The target is a DUF7668 domain-containing protein from Bacillota.

Target sequence: MTEKEAVEIAKPIVKQVVDALSKRRYQDICHYAKLYQISQQTLQETIEEYLTLNGLPYIDAFDVPCDLSSNDDYQQLDCVVYNDGSGFTLDYALTTDSNFNDLTLQMEFIWTEEDIIEARILDVHVL

Starting binder sequence: SMKKRVYRLLARLFADKGVPDPELAQALRQFFRYVDEMSEGEARRELNKLKEMAKRKGYDVPDKVIDLAVATLKRGDKEALEELMALIRRLMQ

A model of the two together, with the target as the first chain:
Amino acid sequence: MTEKEAVEIAKPIVKQVVDALSKRRYQDICHYAKLYQISQQTLQETIEEYLTLNGLPYIDAFDVPCDLSSNDDYQQLDCVVYNDGSGFTLDYALTTDSNFNDLTLQMEFIWTEEDIIEARILDVHVL
Amino acid sequence: SMKKRVYRLLARLFADKGVPDPELAQALRQFFRYVDEMSEGEARRELNKLKEMAKRKGYDVPDKVIDLAVATLKRGDKEALEELMALIRRLMQ
């Protein structure tokens, strides 16, 4: 599968996760993706501490940039497809007021059956 | 940020060389998750572990890539970042 195909599969789920984060509805995230090796409490604390320390009021709702047009430093989505066909990663750069705020949502998408995908939230941290 | 740039450069290099699998992707994420807390010596040791893992998966990352990444990440060396970008672009040809 191509990176573009993987991004298109992931986008609806990424949107649900990011929109939940933007509304501080941390309890809703488990409806859309599995928290993998990170607890809801840790995710919430990391985000809220970052926002407080940096004087930021919120995380923006999902805003998908145009594909691949300009500079790697400004891509909001970064995708790596695994060479064994098991899945892919997707990193989404979070924004506040349409500016990158340094937080990155890191997700993994794993095929559990031929056409069933498991979405995993791996971390949100400064990257 | 310089950290994000180095992360993306290494991830793209691995993708170009056909080596990313769940294990290598996780190791790369873990390195960048904690690199700000590492000494320069620790960062170099951990990057060399990533190099050895990538080598087992089919690509021997040149030592110069490691040197430039450490200089960028731990010393904030902007010239090292530019050299790293140029080197990785050449490696991906």

All structures and binding changes here are computational predictions, not measurements.

## Candidate 1: Y7R and R33Q

Predicted binding outlook for Y7R with R33Q: strongly negative. In the starting binder, Y7 on helix 1 hydrogen-bonds to target D91 and rests against L127, while R33 on helix 2 forms a salt bridge with target D123 and leans on H125. The variant cannot be placed reliably on the target, suggesting that at least one of these residues is an anchor.

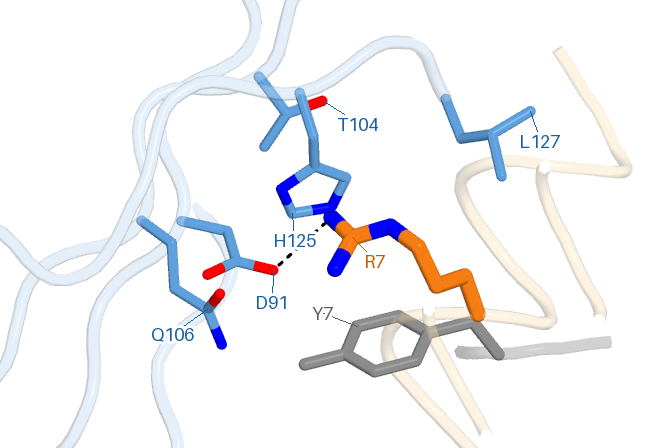
Y7R is shown near target D91 and L127, with the old side chain gray, the new one orange and target residues blue. In every panel, a dashed line is a polar contact in that particular model; the text counts only contacts that most of the models share.

## Candidate 2: P22K and R29K

P22K with R29K: a worse predicted binder. Binder R29 pairs with target E108 and touches L122; lysine turns to target D91 and T89 instead. Binder K22 keeps proline's contact with target Y82 and takes over the E108 salt bridge, but sits near target R120. Repulsion there or the loss of R29 could be responsible.

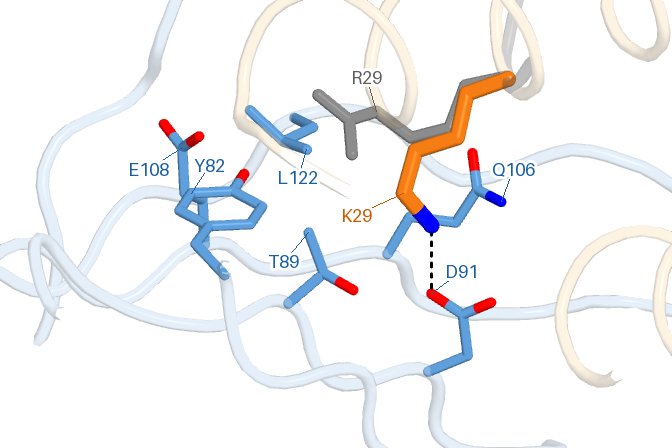
R29K is shown among target T89, D91, E108 and L122.

## Candidate 3: R8S and G18T

The R8S, G18T variant is predicted to bind far less strongly than the best design so far, still the starting sequence. Binder S8 hydrogen-bonds to target D78, which arginine only grazed, and T18 keeps the loop's backbone bond to target N83. However, binder P20 loses target V80 and N83, and binder A25 loses target Y82. The loop may need glycine's flexibility.

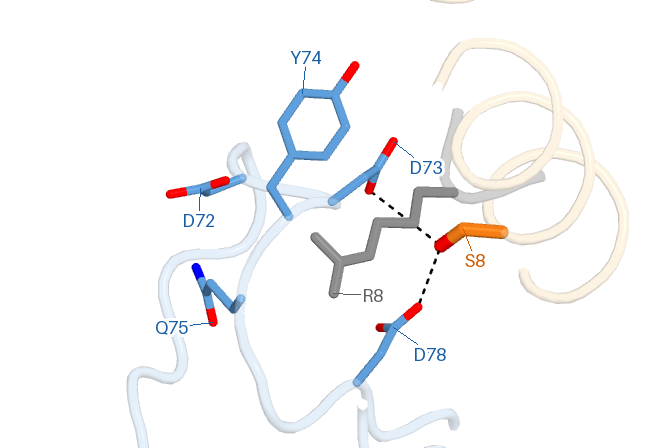
R8S is shown beside target D73, Y74 and D78.

## Candidate 4: R8L and P22Q

Predicted binding outlook for R8L with P22Q: positive. Binder L8 settles against target Y74 and D78, where arginine made little contact. Binder Q22 stays on target Y82 and hydrogen-bonds to E108, although binder R29 loses its salt bridge there. Closer packing along helix 1 may contribute, but neither mutation is tested alone. Both are carried forward.

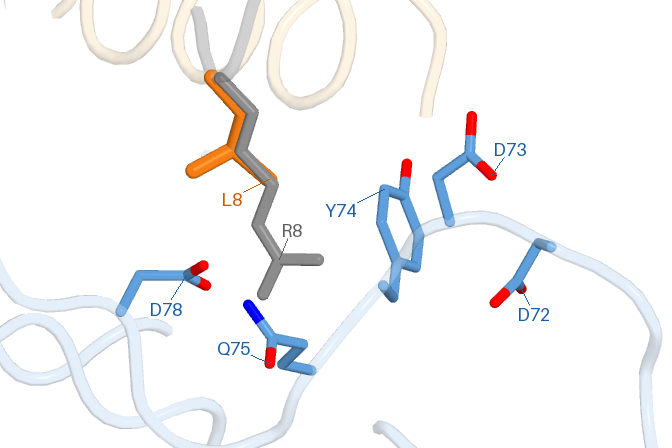
R8L is shown beside target Y74 and D78.

## Candidate 5: K4R

K4R: no clear change in predicted binding. Binder K4, on helix 1, lies against target Y74 and L127 and hydrogen-bonds to T104. Arginine keeps the L127 contact and trades the others for a salt bridge with target D78 and a bond to the Q75 backbone. The exchange appears even, and K4 stays.

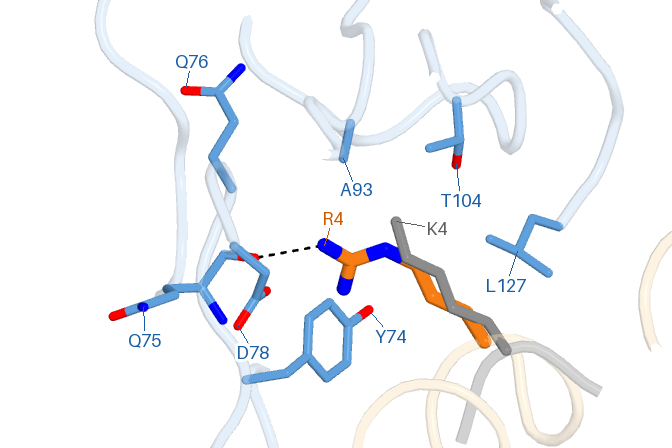
K4R is shown among target Y74, Q75, D78, T104 and L127.

## Candidate 6: P20N

In the model, the P20N variant seems to bind more strongly than the best design so far. This binder loop position gives up packing against target V80 and gains a hydrogen bond to the V81 backbone, while staying bonded to target N83. Nearby, binder Q22 shifts toward target S86 and I110. Replacing the rigid proline may let the loop fit the target strand better. P20N is kept.

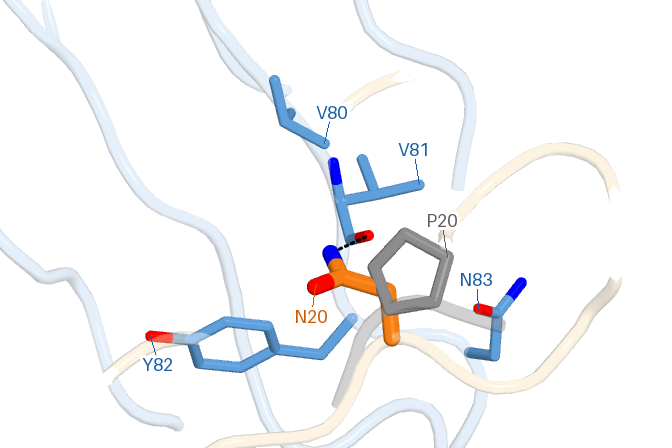
P20N is shown along target V80, V81, Y82 and N83.

## Candidate 7: A15R and D21K

Predicted binding outlook for A15R with D21K: strongly negative. Binder A15's backbone bond to target N83 disappears, and arginine hardly engages. In the binder loop, K21 reaches target E3, V80 and N83, where D21 had only brushed target Y82 and D84. The binder shifts, and its L8 and R12 lose target D78, which probably outweighs the new salt bridge to E3.

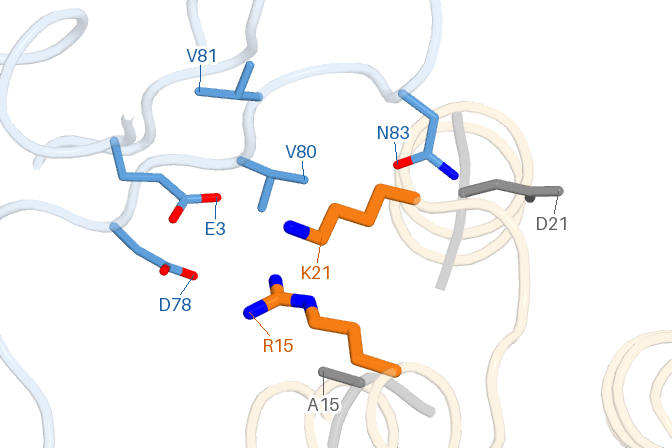
D21K and A15R are shown near target E3, D78, V80 and N83, with the old binder laid onto the new pose.

## Candidate 8: N20T and D21K

N20T with D21K: a much worse predicted binder. Binder T20 contacts target Y82 but lacks asparagine's bond to the V81 backbone. Binder K21 rests on target D84, and binder Q22 leaves target S86 and I110. D21K also appears in the previous candidate, which makes it suspect, though its effect is not isolated.

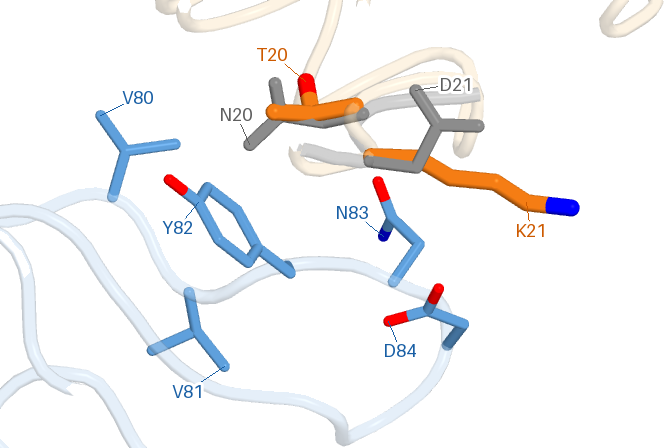
N20T and D21K are shown beside target V81, Y82, N83 and D84.

## Candidate 9: F14Y

The F14Y variant is expected to bind about as strongly as the best design so far. Either ring on binder helix 1 only skims target N83, so the added hydroxyl seems to offer little. Binder R5 loses its salt bridge to target D73 at no evident cost. F14 stays.

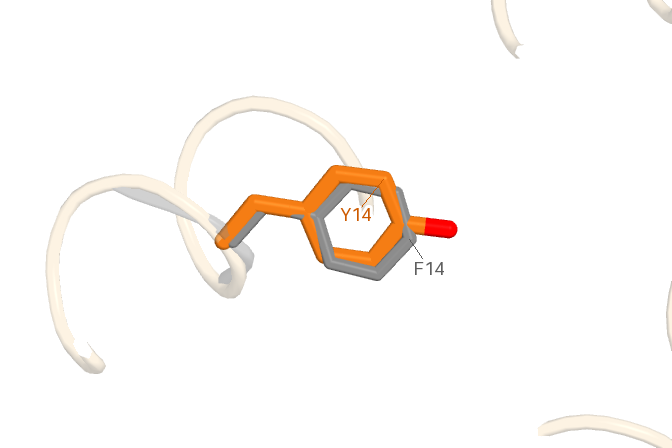
F14Y is shown with no target residue close enough to draw.

## Candidate 10: F14H and F32Y

Predicted binding outlook for F14H with F32Y: negative. Before and after, binder positions 14 and 32 scarcely reach target N83 and L127, respectively, so their own contacts do not explain the result. Binder Y7 loses its hydrogen bond to target D91, possibly an indirect effect of altered packing within the binder.

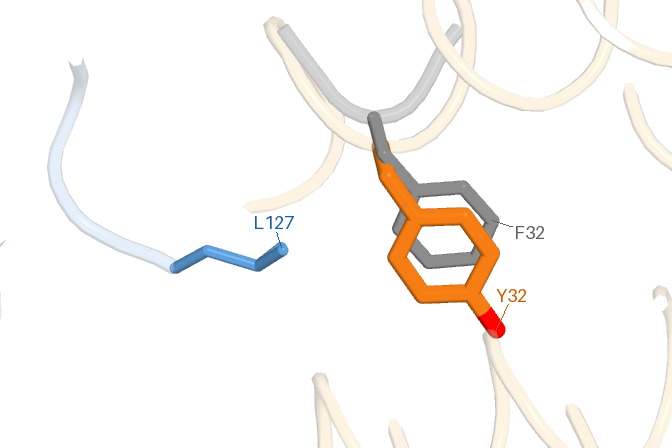
F32Y is shown near target L127.

## Candidate 11: K4M

K4M: essentially unchanged predicted binding. Methionine lies against target Y74 and L127 just as lysine does, suggesting that this binder position relies more on a long side chain than on charge. K4 is retained.

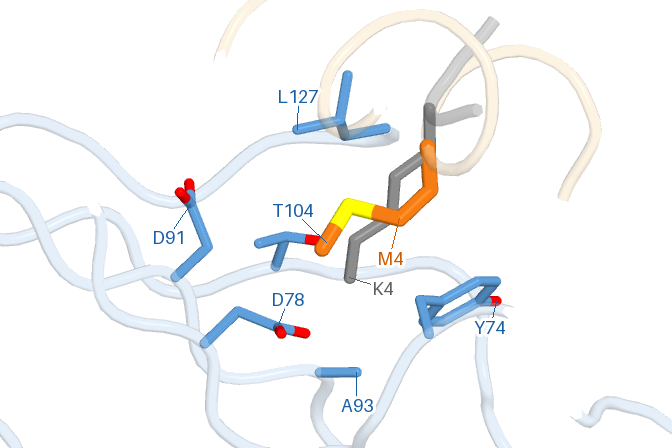
K4M is shown with target Y74 and L127.

## Candidate 12: N20L and Q22P

The N20L, Q22P variant is predicted to bind more strongly than the best design so far. Binder L20 exchanges the bond to target V81 for nonpolar contact with V80 and Y82, and its backbone still holds target N83. The restored binder P22 keeps target Y82 but drops S86 and I110, while binder R29 gains hydrogen bonds to target Y82 and T89. Leucine plausibly suits this hydrophobic patch, though proline may share the credit. Both are carried forward.

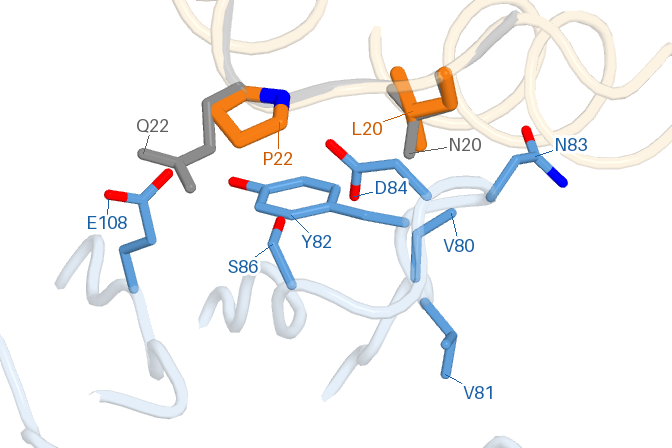
N20L and Q22P are shown near target V80, Y82, N83 and S86.

## Candidate 13: L8N and P22M

Predicted binding outlook for L8N with P22M: negative. Binder N8 replaces leucine's packing against target D78 with a hydrogen bond, and binder M22 extends beyond target Y82 to E108 and I110. Meanwhile, binder Y7 loses target D91 and binder R29 loses target T89. Those losses may matter more than methionine's added reach.

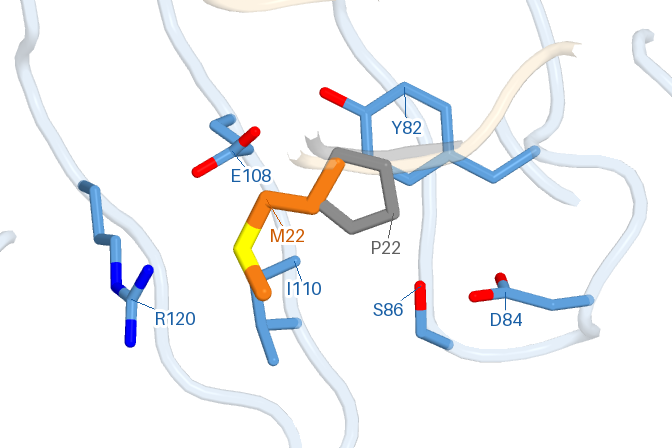
P22M is shown among target Y82, E108 and I110.

## Candidate 14: F14R

F14R: a far worse binder in the model. Phenylalanine only grazes target N83, and arginine only grazes target Y82. Yet binder Y7 and R29 lose their hold on target D91 and T89, respectively. Since tyrosine is tolerated here, a large aromatic ring may support the binder's own structure in a way that a charged side chain cannot.

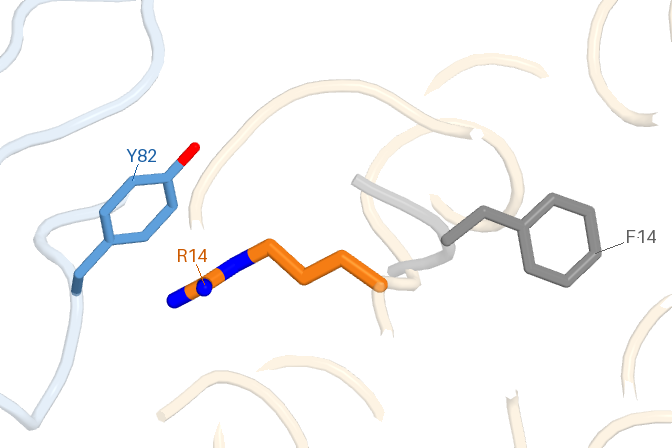
F14R is shown near target Y82, with the old binder laid onto the new pose.

## Candidate 15: L8D and A15W

The L8D, A15W variant is expected to bind less strongly than the best design so far. Binder W15 keeps the backbone bond to target N83 and adds contact with V80. Binder D8, however, replaces leucine's packing with a negative charge near target D78 and D91. Repulsion from this acidic patch is a likely contributor.

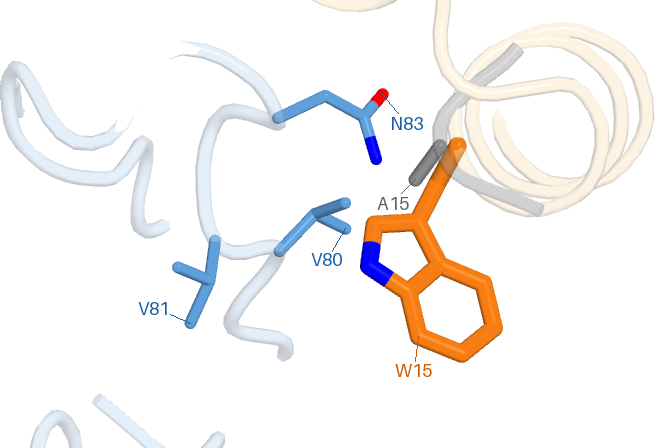
A15W is shown beside target V80, V81 and N83.

## Candidate 16: K3W and R29Y

Predicted binding outlook for K3W with R29Y: strongly negative. Binder K3 bonds to the backbone of target V126 and rests on L127, while binder R29 links target Y82, T89, E108 and L122. The variant yields no dependable complex, so its contacts are unknown. Tyrosine cannot replace the salt bridge to E108, but tryptophan's bulk could also be at fault.

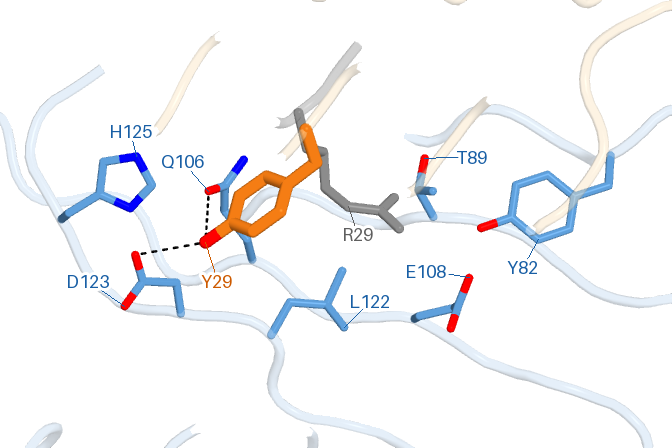
R29Y is shown among target Y82, T89, E108 and L122.

## Candidate 17: K3Q and K4R

K3Q with K4R: little change in predicted binding. Binder Q3 stays against target L127 but loses the V126 bond. Binder R4 keeps lysine's packing and adds target A93, a salt bridge with D78 and bonds to the target backbone. These extra contacts bring no clear benefit, and neither mutation is kept.

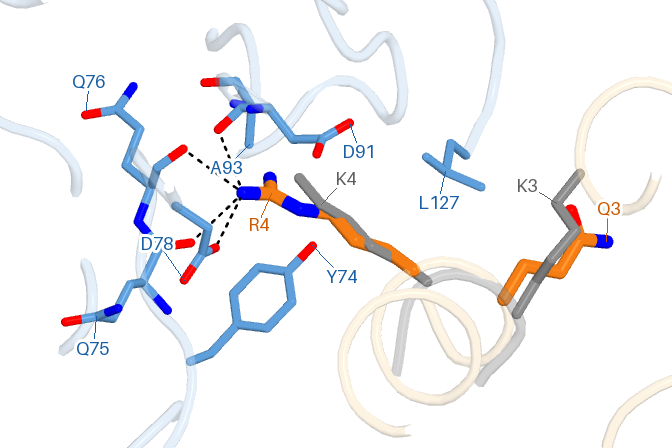
K4R and K3Q are shown near target Y74, D78, A93 and L127.

## Best design and what the target favors

The best design is candidate 12, predicted to bind far better than the start. It differs from it by R8L and P20L, since position 22 returns to proline.

Final binder sequence: SMKKRVYLLLARLFADKGVLDPELAQALRQFFRYVDEMSEGEARRELNKLKEMAKRKGYDVPDKVIDLAVATLKRGDKEALEELMALIRRLMQ

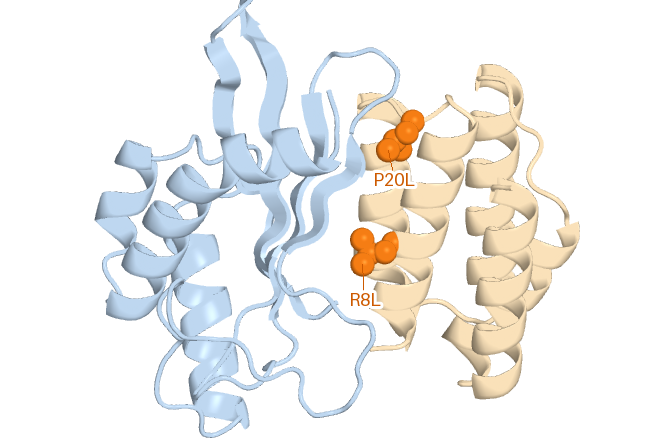
The final complex is shown with the target pale blue, the binder pale orange and the changed side chains, L8 and L20, as orange spheres.

On binder helix 1, the predictions favor tyrosine at 7 against target D91 and L127, and leucine at 8 against target D78. Binder R5 and R12 add salt bridges to target D73 and D78. Position 4 accepts lysine, arginine or methionine, while position 14 does best with phenylalanine or tyrosine despite making little contact.

In the binder loop, they favor backbone bonds to target N83 and leucine at 20 over target V80 and Y82, paired with proline at 22. On helix 2, they favor keeping arginine at 29 and 33, facing target E108 and D123.

The predictions argue most directly against arginine at binder position 14. Small polar or acidic residues at 8, threonine at 18, lysine at 21 and replacements for Y7, R29 or R33 also look best avoided, though that evidence comes only from paired mutations.